# Designing a minibinder against methylated-DNA--[protein]-cysteine S-methyltransferase

The target is a bacterial methylated-DNA--[protein]-cysteine S-methyltransferase.

Target sequence: MKQHTWSHTSFDDTFAYEVLSVVEEIPEGKVATYGQIARLIGKEKNSRLVARALSHAEQFGEFPCHRVVNHAGRLAPGWVEQGFLLMQEGVELKDRNHVDLKKYQWDC

Starting binder: QSPDDFTREEKKELLYRVTKILFKNGLKSPEKIAKIWIFMFPEENYEEVLEEVKKILEILEKEAAQ

In silico complex, binder last:
Amino acid sequence: MKQHTWSHTSFDDTFAYEVLSVVEEIPEGKVATYGQIARLIGKEKNSRLVARALSHAEQFGEFPCHRVVNHAGRLAPGWVEQGFLLMQEGVELKDRNHVDLKKYQWDC
Amino acid sequence: QSPDDFTREEKKELLYRVTKILFKNGLKSPEKIAKIWIFMFPEENYEEVLEEVKKILEILEKEAAQ
């Protein structure tokens, strides 16, 4: 019986690099959604993995991950500083947990 | 976690952290920092927050000069 062998080194780092390369390009004062990033790197069905990659971004450097929100414009749960960083860039929040995607979503 | 779930002590520590992050990113106006804070914690008193932010900025500016 074959055992399934897991390898973390090749696909984890490559995927994180692809995600973070897009995140670096998000302009100050704009936001992108996890699904948008997944589509831009050709992996539309892996938006959950985009969020996971972003949670480990510090391993690869400093990236503007605060500019990434979900499909409804919702900020990351438990990351209290995200909204303050966005407001410093001139992003107006609809409420304490949501960005107005119609106004601030990156048009790429 | 909702901003309404923080204790007073947790909010004090958070205010210091937020002020420091904004300061490092070039926002040094205590009025703008306090306004952003009140948007997130609208139940707090603006003048009290403003005075606390001013104290924090004085500390941060002194540390940056050393």
């Amino acid at each position: 019986m074959k055992q399934h062998t897991w390898s973390h080194t090749s696909f984890d780092d490559t995927f994180a690099y692809e995600v973070l390369s897009v995140v670096e390009e998000i302009p100050e004062g704009k936001v992108a959604t996890y699904g948008q990033i997944a589509r831009l790197i050709g992996k539309e069905k892996n938006s959950r993995l985009v969020a996971r990659a972003l949670s480990h971004a510090e391993q690869f450097g400093e990236f503007p991950c605060h500019r990434v929100v979900n499909h409804a414009g919702r900020l990351a749960p438990g990351w209290v500083e995200q909204g303050f960083l966005l407001m410093q860039e001139g992003v107006e929040l609809k409420d304490r947990n949501h960005v107005d995607l119609k106004k601030y979503q990156w048009d790429c | 976690q909702s901003p309404d779930d923080f204790t007073r002590e947790e909010k004090k520590e958070l205010l210091y952290r937020v002020t420091k992050i904004l300061f490092k990113n070039g926002l040094k106006s205590p009025e703008k920092i306090a306004k952003i804070w009140i948007f997130m914690f609208p139940e707090e008193n603006y003048e009290e927050v403003l005075e606390e932010v001013k104290k924090i900025l004085e500390i941060l500016e002194k540390e940056a000069a050393q």

All structures and effects on binding described here are computational predictions, and none comes from an experiment.

## 1. What happens with M40Y, in the binder's second helix?

The calculation sees little difference, so the starting design stays. The binder's M40 rests against the target's F84, M87 and R96. Tyrosine keeps F84 and R96, trades M87 for V80 and adds a backbone hydrogen bond to R96, while the binder's F6 loses its own contact with V80. These gains and losses may roughly cancel.

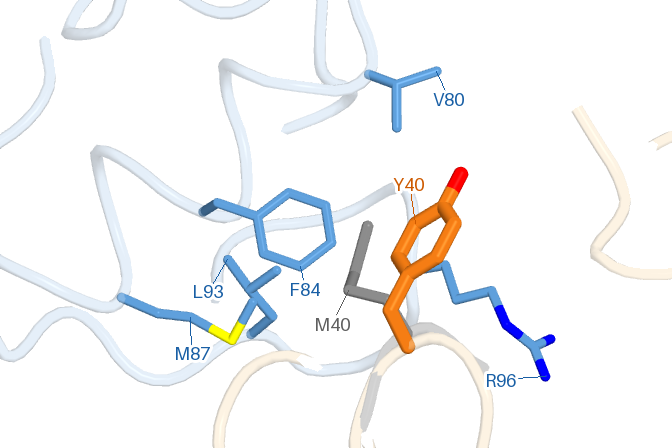
M40Y, with the old side chain in gray, the new one in orange, and target residues V80, F84, M87, L93 and R96 in blue. In every panel, a dashed line is a polar contact in that particular model; the text follows the consensus of the predictions, so the two can differ.

## 2. How does I21H fare in the first helix?

This mutation is predicted to impair binding severely and is discarded. The binder's I21 lies against the target's E81 and L85, but with histidine the binder can no longer be placed reliably on the target. There are thus no new contacts to compare, though a polar ring is plausibly a poor substitute for an aliphatic side chain beside L85.

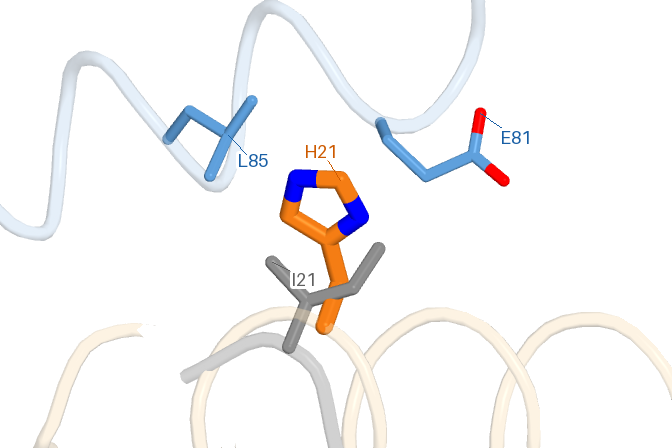
I21H beside the target's E81 and L85.

## 3. What does M40F do?

The variant is favored by the calculation and becomes the best design so far. Phenylalanine preserves methionine's contacts with the target's F84, M87 and R96 and extends to G83 and L93. It differs from tyrosine only in lacking a hydroxyl, so a wholly nonpolar ring may settle more readily toward the hydrophobic M87 and L93.

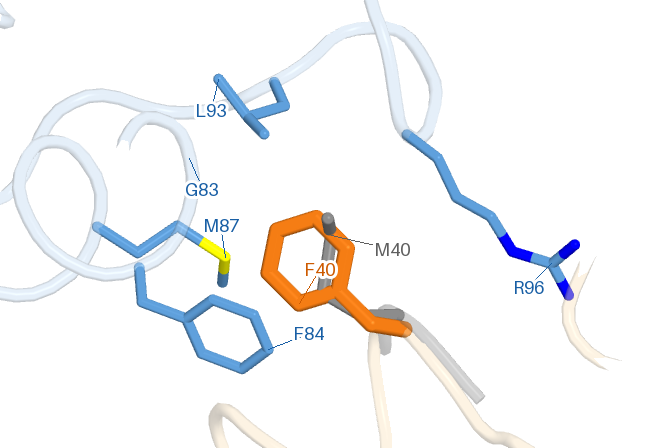
M40F among the target's G83, F84, M87, L93 and R96.

## 4. With F40 in place, what is the effect of I36M?

It is expected to help, and the best design so far now carries both M36 and F40. Isoleucine at this position in the binder's second helix touches the target's F84 and M87. Methionine retains both and also reaches Q88. Its longer, unbranched side chain probably covers more of the target helix while keeping the contact hydrophobic.

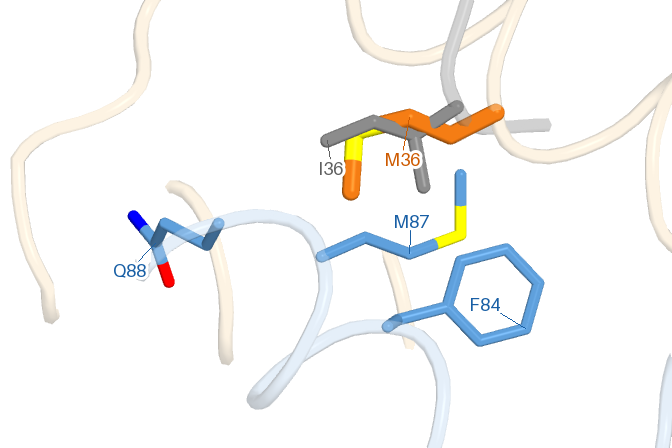
I36M with the target's F84, M87 and Q88.

## 5. What follows from combining Q1I and L14Y?

Predicted binding hardly changes, and neither mutation is kept. At the binder's N-terminus, Q1 only grazes the target's G78 and N97, whereas isoleucine leans on V80 and forms a backbone hydrogen bond to N97. In the first helix, Y14 meets the target's V80 as leucine does. The binder's N25 also exchanges its backbone hydrogen bond to the target's Q88 for another hydrogen bond to that residue. Added contacts need not bring a net gain.

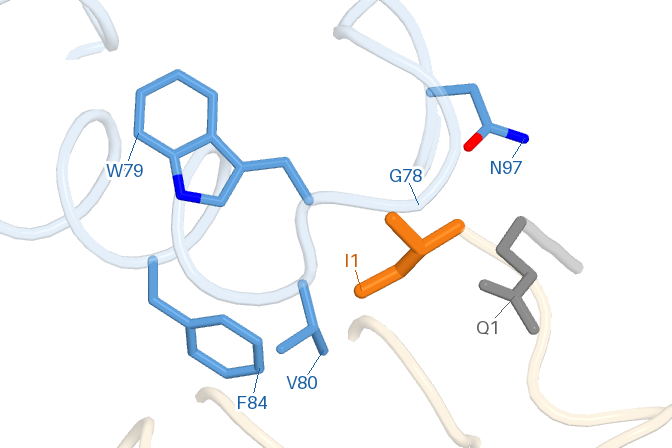
Q1I near the target's G78, W79, V80, F84 and N97.

## 6. How do I21L and F40M perform together?

The pair is superior by the score, giving a new best design so far with L21, M36 and the original M40. Leucine touches the target's E81 and L85, just as isoleucine does. Methionine keeps the target's F84, M87 and R96 but gives up G83, L93 and a backbone hydrogen bond that F40 by now makes to R96. The binder's N25 settles against the target's Q88, with a different hydrogen bond replacing the backbone one.

Leucine generally suits helices better than isoleucine and might help seat the first helix. Since the mutations arrive together, however, neither can be given the credit.

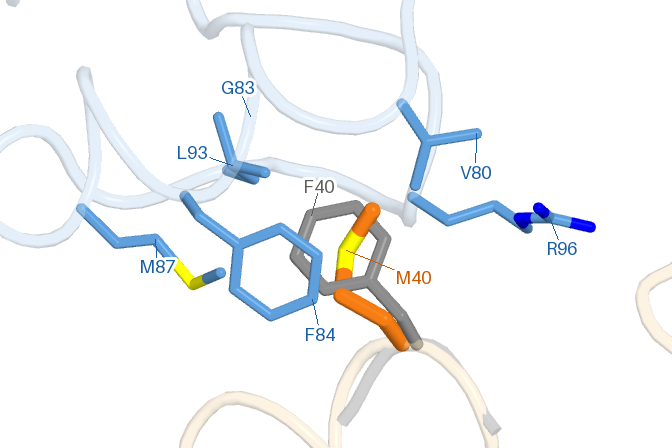
F40M with the target's V80, G83, F84, M87, L93 and R96.

## 7. What if M40D introduces a negative charge?

The calculation strongly disfavors it, and M40 stays. Aspartate still touches the target's F84 and gains a backbone hydrogen bond to R96, as does the binder's Q1, but methionine's packing against the target's M87 and R96 is gone. Even with an arginine nearby, a short, charged side chain is probably costly to strip of water in such nonpolar surroundings.

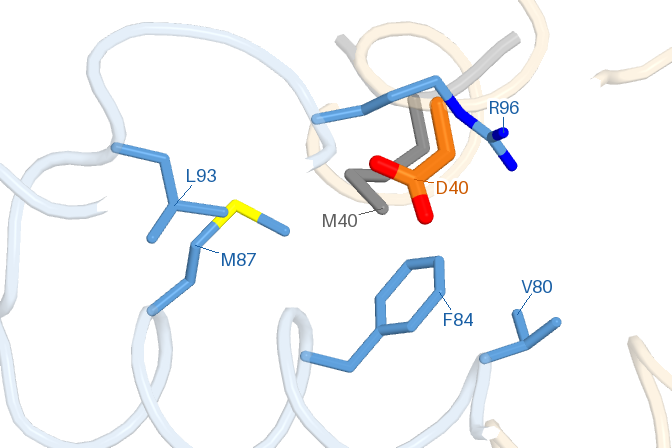
M40D and the target's V80, F84, M87, L93 and R96.

## 8. How does the N-terminal loop respond to P3G?

The variant is about level by the score and is not adopted. The binder's P3 lies against the target's R96, while glycine, with no side chain, makes no lasting contact with the target. This suggests that the proline contact contributes little.

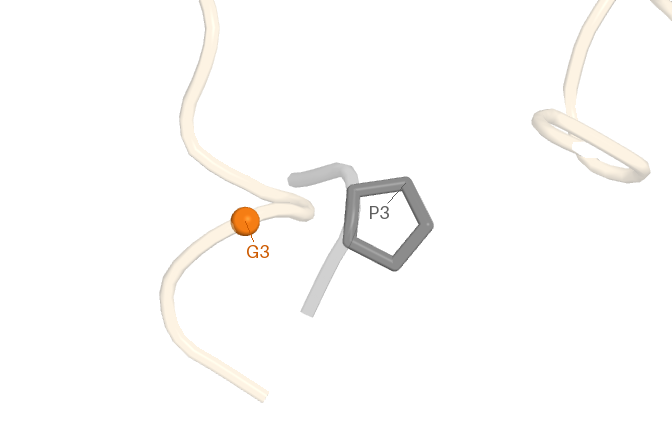
P3G, with the previous binder superimposed on the new pose and no target residue near enough to draw.

## 9. What about P3V at the same position?

It is expected neither to help nor to hurt, so P3 remains. Valine offers a nonpolar side chain of about proline's size, yet it only brushes the target's R96. Once again, loosening this contact has no clear cost.

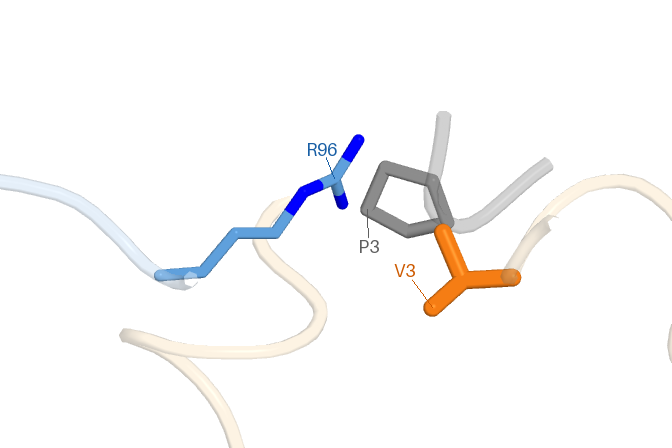
P3V next to the target's R96.

## 10. Where does M40W lead?

This variant is far inferior by the score and is dropped. Tryptophan keeps methionine's contacts with the target's F84 and R96, swaps M87 for V80 and adds a backbone hydrogen bond to R96. Tyrosine has the same partners without a penalty in the starting design, so contacts alone do not explain the result. The larger double ring may fit poorly, or the binder's L21 and M36 may alter what the site accepts.

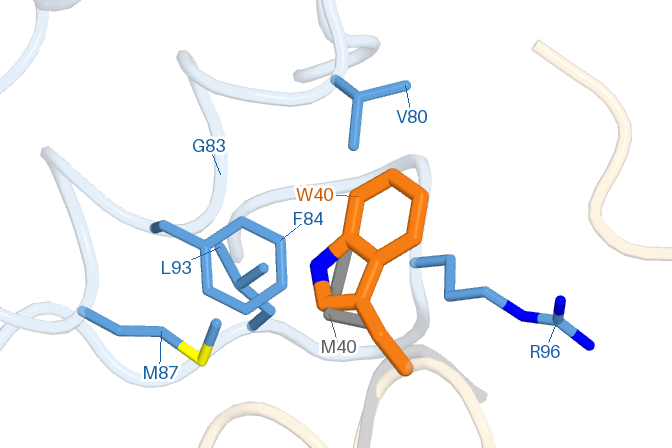
M40W among the target's V80, G83, F84, M87, L93 and R96.

## 11. What does L14M bring to the first helix?

The calculation has no real preference, and L14 is retained. Leucine and methionine both rest on the target's V80. Tyrosine also reaches it in an earlier variant, so this contact appears to tolerate different side-chain shapes.

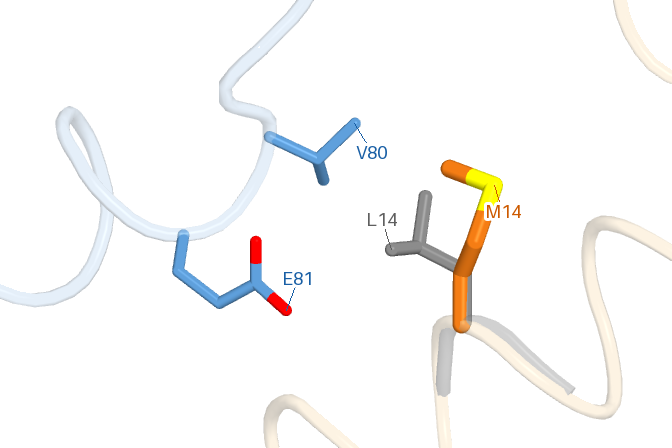
L14M beside the target's V80 and E81.

## 12. What happens when F6M is paired with M40F?

The combination is predicted to impair binding and is set aside. In the binder's N-terminal loop, F6 touches the target's V80, whereas M6 finds no stable partner. F40 again adds the target's G83 and L93 to methionine's contacts, along with a backbone hydrogen bond to R96. Because M40F alone is favored earlier, F6M is a natural suspect. But the binder has since acquired L21 and M36, so either mutation could be responsible.

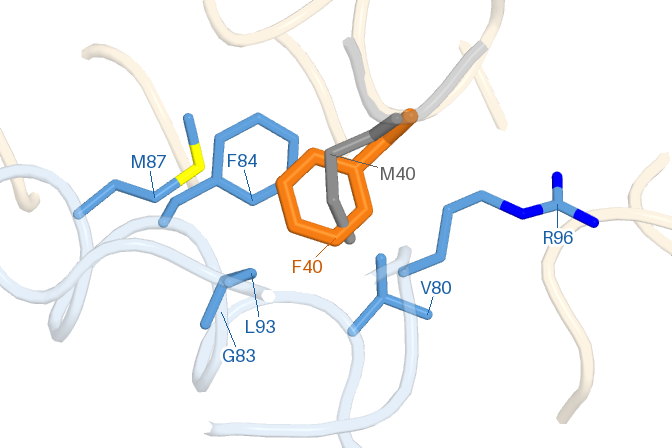
M40F with the target's V80, G83, F84, M87, L93 and R96.

## 13. How does an aromatic ring fare in P3F?

Predicted binding is much the same, and the mutation is not carried forward. Phenylalanine loses proline's contact with the target's R96 and finds no steady replacement, while the binder's F41 picks up a contact with the target's F84. With glycine, valine and phenylalanine all about neutral, side-chain size seems to matter little at binder position 3.

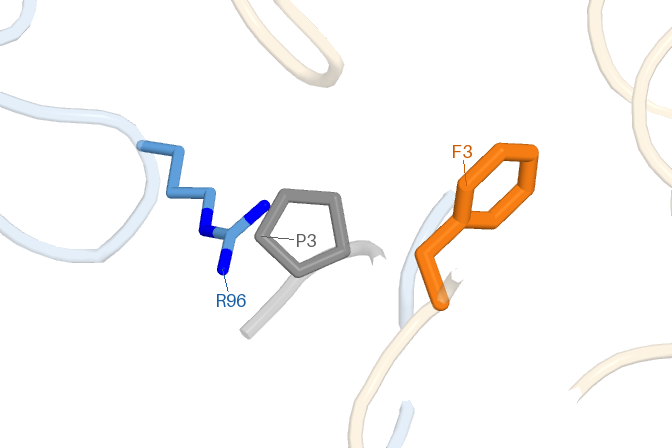
P3F and the target's R96.

## 14. What is the effect of F39L in the second helix?

It is expected to hurt, so F39 stays. The binder's phenylalanine spans the target's M87, L93 and D95, linking a helix to the adjoining loop. Leucine merely skims M87. Both side chains are hydrophobic, which suggests that the ring's reach and broad face are what count here.

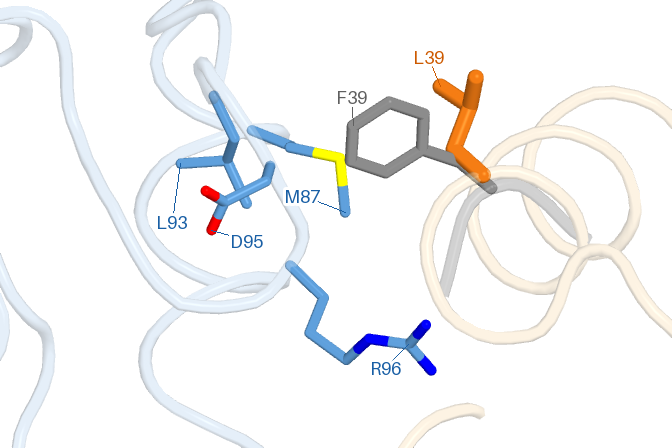
F39L near the target's M87, L93, D95 and R96.

## 15. How does M40I compare with the best design so far?

The two are roughly tied by the score, and methionine is kept. Isoleucine touches the same target residues, F84, M87 and R96, and adds a backbone hydrogen bond to R96. A nonpolar side chain of similar size apparently serves as well. That hydrogen bond also appears with aspartate and tryptophan, making it a poor guide to the outcome.

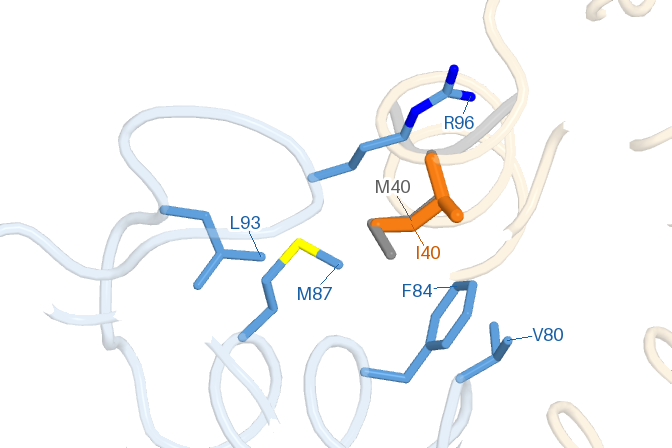
M40I with the target's V80, F84, M87, L93 and R96.

## 16. What do L14K and N25T do together in the first helix?

They are disfavored by the calculation, and neither is retained. Each keeps its predecessor's contacts: K14 touches the target's V80, and T25 both touches and hydrogen-bonds to the target's Q88. However, Q88 loses its backbone hydrogen bond with the binder's L22 and its contact with the binder's M36. A branched threonine might disturb that cluster, or lysine's charge might be unwelcome near V80, and this variant cannot separate the two.

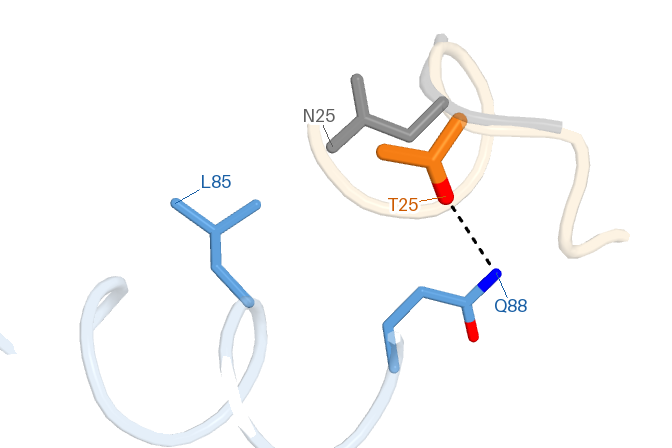
N25T beside the target's L85 and Q88.

## What the target wants from a binder

The best design overall is variant 6, which differs from the start by I21L and I36M. It is far superior to the starting design by the score, and its interface is predicted with confidence.

Final binder: QSPDDFTREEKKELLYRVTKLLFKNGLKSPEKIAKMWIFMFPEENYEEVLEEVKKILEILEKEAAQ

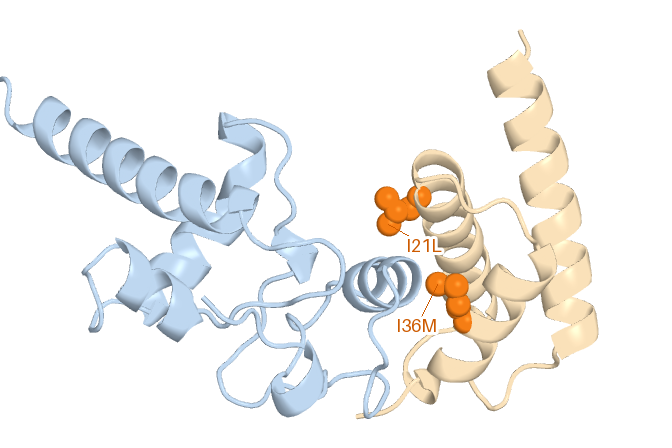
The final complex, with the target in pale blue, the binder in pale orange and the mutated side chains, L21 and M36, as orange spheres.

The predictions favor hydrophobic coverage of the target's helical surface from V80 to Q88, continuing onto the loop residues L93, D95 and R96. The binder's V18, L22, M36, W37 and M40 gather around the target's F84. Polar contacts accompany them: the binder's R17 forms a salt bridge with the target's E81, and its L22 and N25 hydrogen-bond to the target's Q88. Binder positions 17, 18, 22 and 37 are never varied, so their preferences remain open.

At the other key binder positions, the calculation favors an aliphatic residue at 21, methionine's reach at 36 and phenylalanine's broad ring at 39. Position 40 suits methionine or isoleucine, and phenylalanine in at least one setting. Position 3 is permissive, and position 14 accepts leucine or methionine.

The predictions argue against histidine at 21, leucine at 39, and aspartate or tryptophan at 40. Less firmly, since the evidence comes from paired mutations, they support keeping the binder's F6 and leaving the contacts around the target's Q88 intact.